# Nanobody edits against a Hymenobacter HAD family hydrolase

The target is a HAD family hydrolase from Hymenobacter.

Target sequence: MTGSFGSRWPVAGALALLRRLKPDYIIGVVTNNRTAEQEEKLAFLGMSGLVDALITSESVGVLKPDPAIYQVALEQLRAAPAETVMVGDNWLADVVGALAVGIRPVWLNRHGAARPLAQVPELGSLEPLDQVCGVITGRQG

Starting nanobody, numbered sequentially along the chain: EVQLVESGGGVVQPGGSLRLSCVASRIIVSSTFMAWYRQTPGNQRDWLATIAIDGSLFYADSVKGRFTVSRDNAKNTVYLQMNSLRPEDTALYYCRDGLNDYWGQGTLVTVSS

Predicted complex (target, then binder):
């Protein structure tokens, strides 16, 4: 199975979540940040060893939600869109962009905004870990 | 039950054009993400184009500038206009409701001289 995170987060629970997912998932980060800056943030947060691929807008030459950045991510992760989940907090860049290329989105709605599409699973935070994993893996339904 | 029915495939010479149609039943094409894919033997289905709920259009680089996705809400139909066709465009073409994960049966396009 393959998972991807659309936004860069210093969010409580992120490290524990990546550790829980790593045995069963190939993990990518897809971000509109610069490569060197993102690498430094991952290292500072202790996440460098948990991320299998870092796909940045700088390295691809386009920003989310341009389909090309997601296609590069899928190629690097060697993942089919149908076997891929994208978790992110930006509705346009992470949710709509994922849907456009056939990736399953999970919206991280930390601020309680109205959910535009009921079919898109949402999380309020990355805790508690078991509940979050259920949503990301699709085991909650 | 939801049905997506593709039509408009056929044999065309290189440089030619075809318009594919996808007629939907039991869903409203303007209430979801409608997409086109294609598949060659032995390969995964490749994403080509999407029309989102708000009408935003997304294209794979391989078809950008040659293919156009559109919809006609009154007919509950999505189209793929394919221009400047090449032999490598030969494939089964599928329509998909990506939000609800429904697929059509496919229509064959063959580009050969």

All structures and binding effects described here are computed predictions, and none has been measured.

## 1. Glycine 98 to leucine

Changing the binder's glycine 98 to leucine is strongly disfavored by the calculation. This CDR3 glycine only grazes target Leu99, and with leucine the nanobody has no reliable placement. A branched hydrophobic side chain may fit poorly here. The starting design remains the running best.

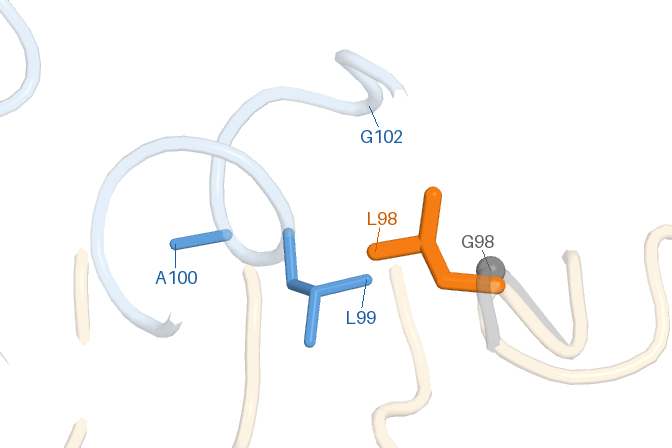
Glycine 98 to leucine, overlaid on the earlier pose near target Leu99, Ala100 and Gly102, with the old side chain gray, the new one orange and target residues blue. These views use one predicted model apiece and draw its polar contacts as dashes; the discussion ignores those that don't recur across predictions.

## 2. Glycine 98 to methionine and leucine 99 to phenylalanine

With two CDR3 edits, glycine 98 to methionine and leucine 99 to phenylalanine, predicted binding is weaker than for the running best. Binder Leu99 originally rests against target Leu99, Leu117 and Gln119, whereas the new design's pose is uncertain. Enlarging adjacent side chains may crowd this patch, but their effects cannot be separated. Neither edit is kept.

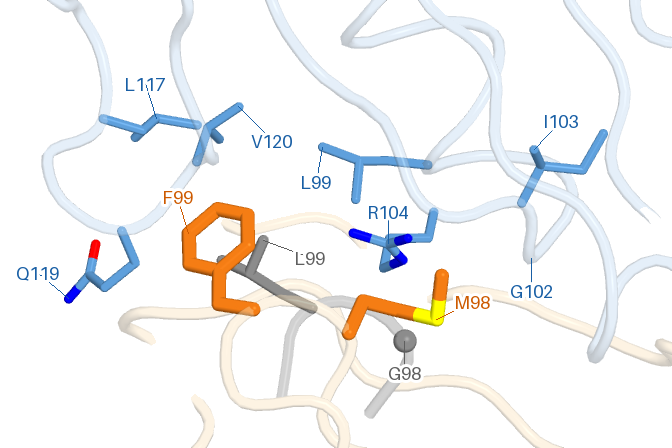
Glycine 98 to methionine and leucine 99 to phenylalanine, near target Leu99, Gly102, Leu117 and Gln119.

## 3. Phenylalanine 33 to isoleucine and asparagine 100 to aspartate

This design pairs phenylalanine 33 to isoleucine in CDR1 with asparagine 100 to aspartate in CDR3, and predicted binding is much weaker. In the running best, Phe33 covers target Val96 and Leu99, while binder Asn100 only brushes target Gln119. No dependable pose emerges after the edits. Either the lost ring or the added charge could be responsible, and both edits are dropped.

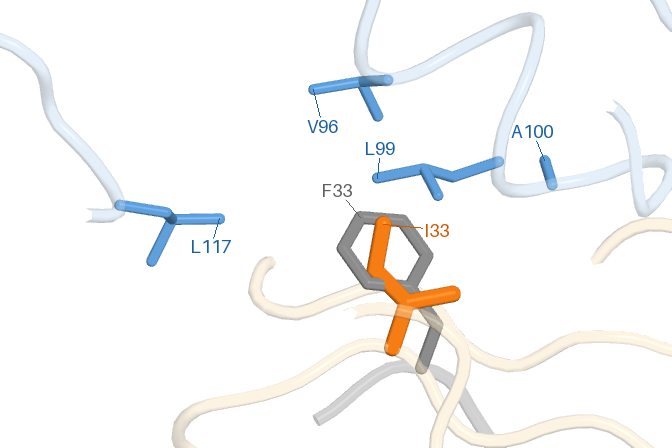
Phenylalanine 33 to isoleucine, with target Val96, Leu99, Ala100 and Leu117.

## 4. Threonine 50 to aspartate

Threonine 50 to aspartate, in CDR2, is heavily disfavored. Binder Thr50 lies against target Ala100 and hydrogen-bonds to its backbone, but the aspartate design cannot be placed with confidence. Aspartate lacks threonine's hydroxyl donor and methyl group, and burying its charge on this nonpolar surface is probably costly. Threonine stays.

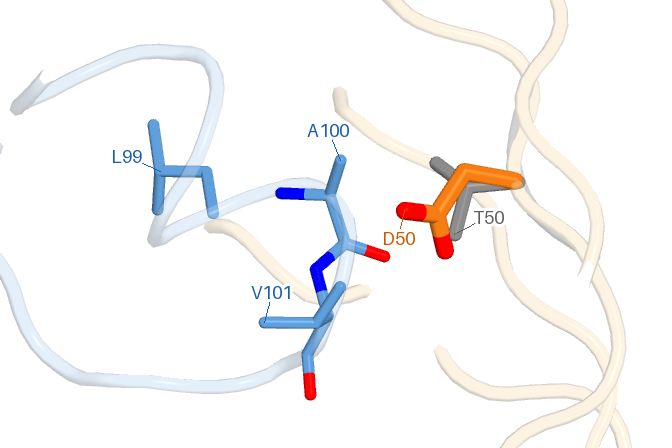
Threonine 50 to aspartate, overlaid on the earlier pose beside target Leu99, Ala100 and Val101.

## 5. Threonine 50 to tyrosine and isoleucine 53 to phenylalanine

Editing CDR2 with threonine 50 to tyrosine and isoleucine 53 to phenylalanine makes predicted binding far weaker. Beforehand, binder Thr50 hydrogen-bonds to target Ala100 and binder Ile53 meets target Leu117; afterward, the pose is unresolved. One or both rings may be too large for sites held by smaller side chains. The running best is unchanged.

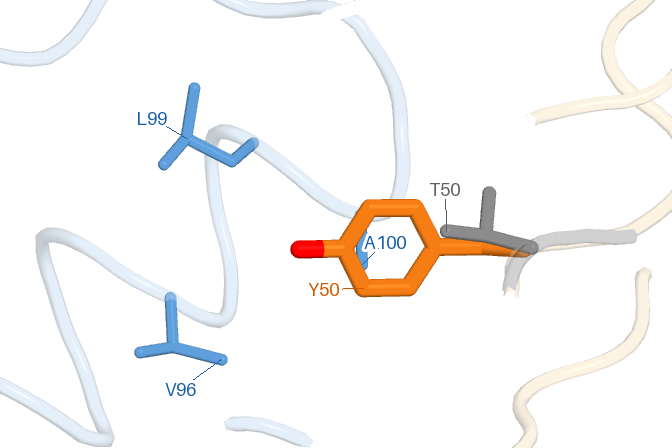
Threonine 50 to tyrosine, superimposed on the earlier pose near target Val96, Leu99 and Ala100.

## 6. Phenylalanine 58 to tryptophan and leucine 99 to methionine

Together, phenylalanine 58 to tryptophan in CDR2 and leucine 99 to methionine in CDR3 are disfavored by the calculation. Binder Phe58 sits on target Pro67 and Ala100, and binder Leu99 on the patch around target Leu117. Both replacements preserve hydrophobic character, and without a trustworthy new pose the contacts do not explain the loss. The pair is not carried forward.

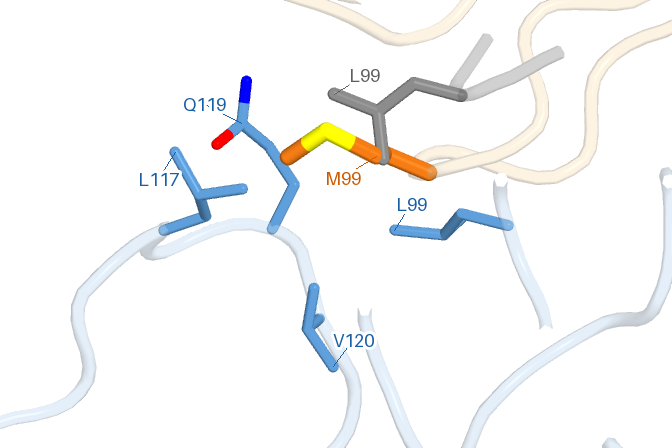
Leucine 99 to methionine in the binder, with target Leu99, Leu117, Gln119 and Val120.

## 7. Phenylalanine 33 to leucine and asparagine 100 to threonine

For the binder edits phenylalanine 33 to leucine and asparagine 100 to threonine, predicted binding is much weaker. The design has no well-defined placement. Leucine may cover target Val96 and Leu99 less well than the ring does, although an effect from binder position 100, at the fringe near target Gln119, cannot be excluded. The starting design is still the running best.

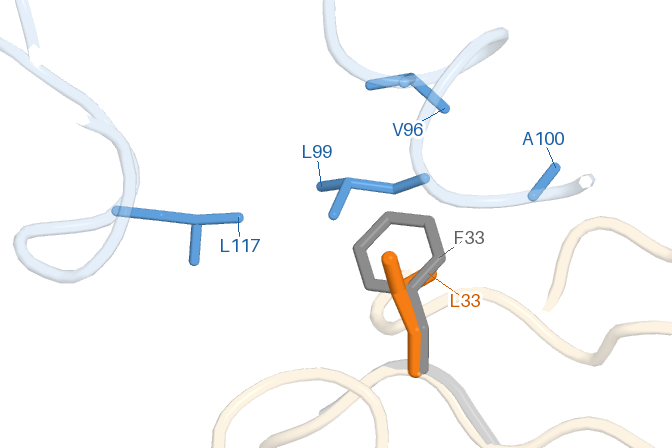
Phenylalanine 33 to leucine, overlaid on the earlier pose with target Val96, Leu99, Ala100 and Leu117.

## 8. Tyrosine 59 to lysine and glycine 98 to asparagine

Combining tyrosine 59 to lysine in CDR2 with glycine 98 to asparagine in CDR3 is strongly favored by the calculation. Binder position 59 only skims target Pro67, whether tyrosine or lysine. Where glycine made little contact, binder Asn98 now hydrogen-bonds to the backbone of target Leu99 and rests against target Gly102.

A short amide suits exposed backbone near the end of a helix, so asparagine plausibly contributes, but the design does not isolate it from the lysine. Both edits enter the new running best.

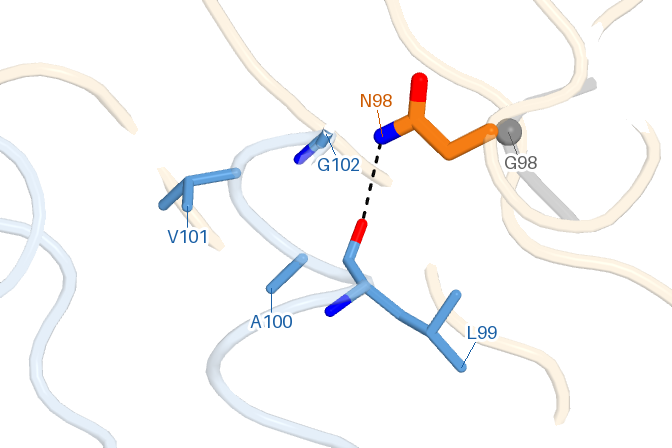
Glycine 98 to asparagine, with target Leu99, Ala100, Val101 and Gly102.

## 9. Phenylalanine 33 to isoleucine

Made alone on the new running best, phenylalanine 33 to isoleucine gives far weaker predicted binding. Binder Ile33 still meets target Leu99 but no longer reaches Val96. Binder Asn98 loses its packing against target Gly102 and gains a hydrogen bond to the backbone of target Ala100, while binder Asn100 gains one to target Gln119. These bonds apparently cannot replace the broad hydrophobic coverage of the ring. Phenylalanine is retained.

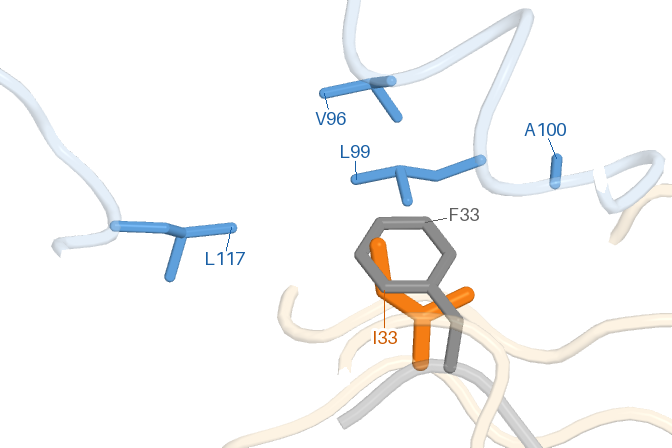
Phenylalanine 33 to isoleucine, beside target Val96, Leu99, Ala100 and Leu117.

## 10. Asparagine 98 to aspartate

Changing the binder's asparagine 98 to aspartate is strongly disfavored. Asparagine engages target Leu99 and Gly102, whereas aspartate yields no reliable pose. The side chains are nearly identical in shape, which points to chemistry as the cause: an amide can donate a hydrogen bond to a backbone carbonyl, while a carboxylate cannot and would tend to repel it. The edit is discarded.

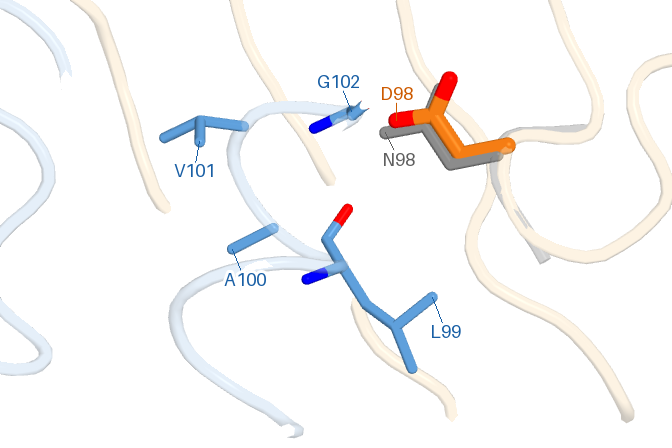
Asparagine 98 to aspartate, superimposed on the earlier pose near target Leu99, Ala100 and Gly102.

## 11. Phenylalanine 58 to tryptophan

With the binder's phenylalanine 58 to tryptophan as the only edit, predicted binding is stronger. The larger ring keeps the contacts with target Pro67 and Ala100 and extends to Pro65, Val96 and Gly97. Prolines and small helical residues likely offer a shallow nonpolar surface that suits a flat indole.

This design becomes the running best. The loss in design 6, which includes the same edit, may reflect the accompanying methionine or the absence of binder Lys59 and Asn98.

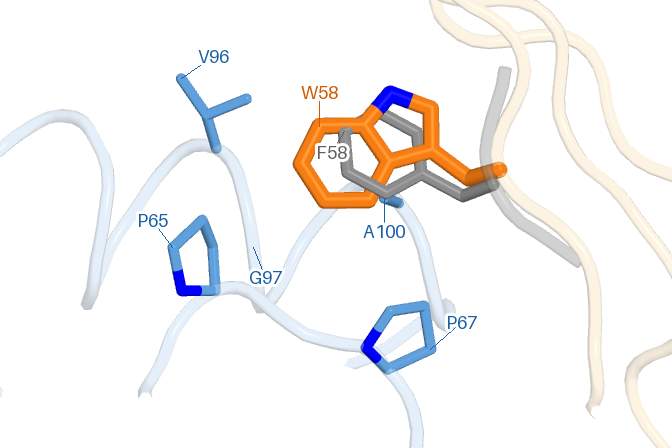
Phenylalanine 58 to tryptophan, with target Pro65, Pro67, Val96, Gly97 and Ala100.

## 12. Phenylalanine 33 to leucine and lysine 59 to isoleucine

The binder edits phenylalanine 33 to leucine and lysine 59 to isoleucine are heavily disfavored as a pair. In the running best, Phe33 spans target Val96, Leu99 and Ala100, of which leucine retains only Leu99. Binder position 59 stays in marginal contact with target Pro67. The reduced packing is the more visible explanation, though removing the lysine may also matter. Neither edit is adopted.

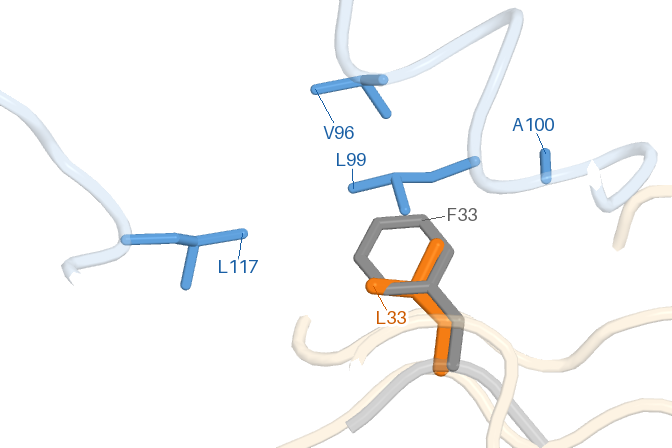
Phenylalanine 33 to leucine, near target Val96, Leu99, Ala100 and Leu117.

## 13. Phenylalanine 33 to aspartate and arginine 96 to tyrosine

When phenylalanine 33 to aspartate in CDR1 accompanies arginine 96 to tyrosine in CDR3, predicted binding is far weaker. Binder Arg96 lies against target Ala82 and hydrogen-bonds to the backbone of target Gly102. The new pose is uncertain, but tyrosine may not reproduce that bond, and aspartate would bring charge to the hydrophobic patch under binder Phe33. Either could account for the loss, and the running best stands.

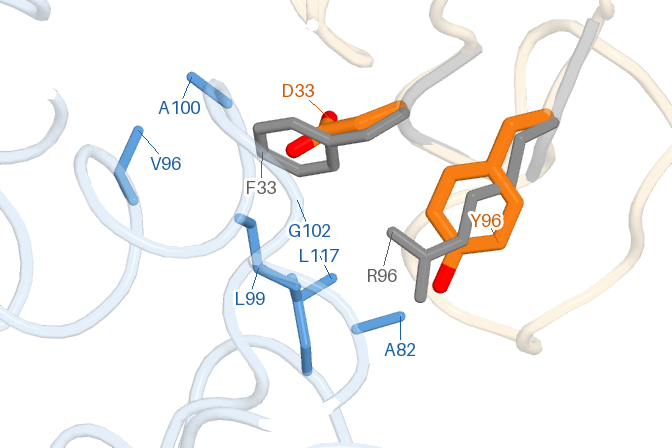
Phenylalanine 33 to aspartate and arginine 96 to tyrosine, overlaid on the earlier pose with target Ala82, Val96, Leu99 and Gly102.

## 14. Phenylalanine 33 to isoleucine alongside Trp58

Phenylalanine 33 to isoleucine, now in a binder carrying Trp58, is again strongly disfavored. Isoleucine keeps contact with target Leu99 but gives up Val96 and Ala100, and binder Ile53 comes away from target Leu117. The wider reach of the tryptophan does not appear to make the CDR1 ring dispensable, and phenylalanine stays.

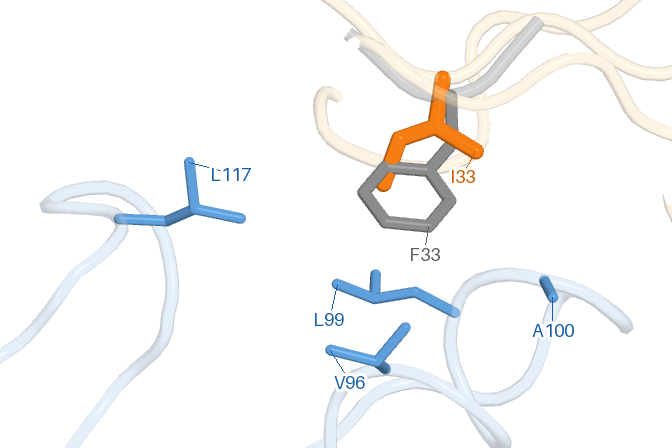
Phenylalanine 33 to isoleucine, shown with target Val96, Leu99, Ala100 and Leu117.

## 15. Leucine 99 to isoleucine

Changing the binder's leucine 99 to isoleucine leaves predicted binding about the same. Isoleucine still lies against target Leu99 and Gln119 but loses Leu117. This suggests that the position tolerates different branching in a hydrophobic side chain of the same size. The running best keeps leucine.

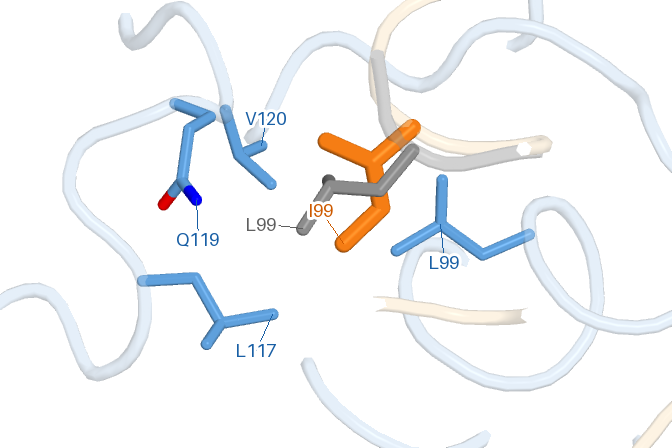
Leucine 99 to isoleucine in the binder, with target Leu99, Leu117, Gln119 and Val120.

## The overall best design

Design 11 is the overall best, carrying phenylalanine 58 to tryptophan, tyrosine 59 to lysine and glycine 98 to asparagine. Its predicted binding is much stronger than that of the starting design, and its interface is modelled with confidence.

Final sequence: EVQLVESGGGVVQPGGSLRLSCVASRIIVSSTFMAWYRQTPGNQRDWLATIAIDGSLWKADSVKGRFTVSRDNAKNTVYLQMNSLRPEDTALYYCRDNLNDYWGQGTLVTVSS

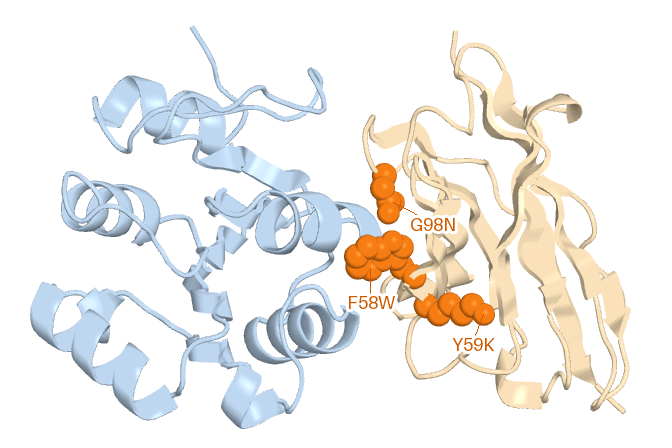
The whole final complex, with the target pale blue, the binder pale orange and the side chains that differ from the start as orange spheres.

## What the target wants from a binder

The predictions favor aromatic coverage of the target helix around Val96, Leu99 and Ala100. Binder Phe33 covers these residues, and Trp58 links the same helix to target Pro65 and Pro67. Framework Trp47, never edited, adds packing against target Pro67, Gln71, Ala100 and Val101. Binder Ile53 and Leu99 supply aliphatic contacts around target Leu117, with isoleucine also tolerated at binder position 99.

The favored design also hydrogen-bonds to the target backbone: binder Thr50 and Trp47 to Ala100, binder Asn98 to Leu99 and Ala100, binder Arg96 to Gly102, and the unedited binder Gln44 to Ala80. Among the residues tried, the calculation prefers a small hydroxyl side chain at binder position 50 and a neutral amide at 98. The contribution of binder Lys59 remains unresolved.

The predictions argue most directly against isoleucine at binder position 33, aspartate at 50 or 98, and leucine at 98. Leucine or aspartate at 33, methionine at 98 or 99, and aromatic rings at 50, 53, 96 or 99 are disfavored only as parts of paired edits, so the case for avoiding each is less certain.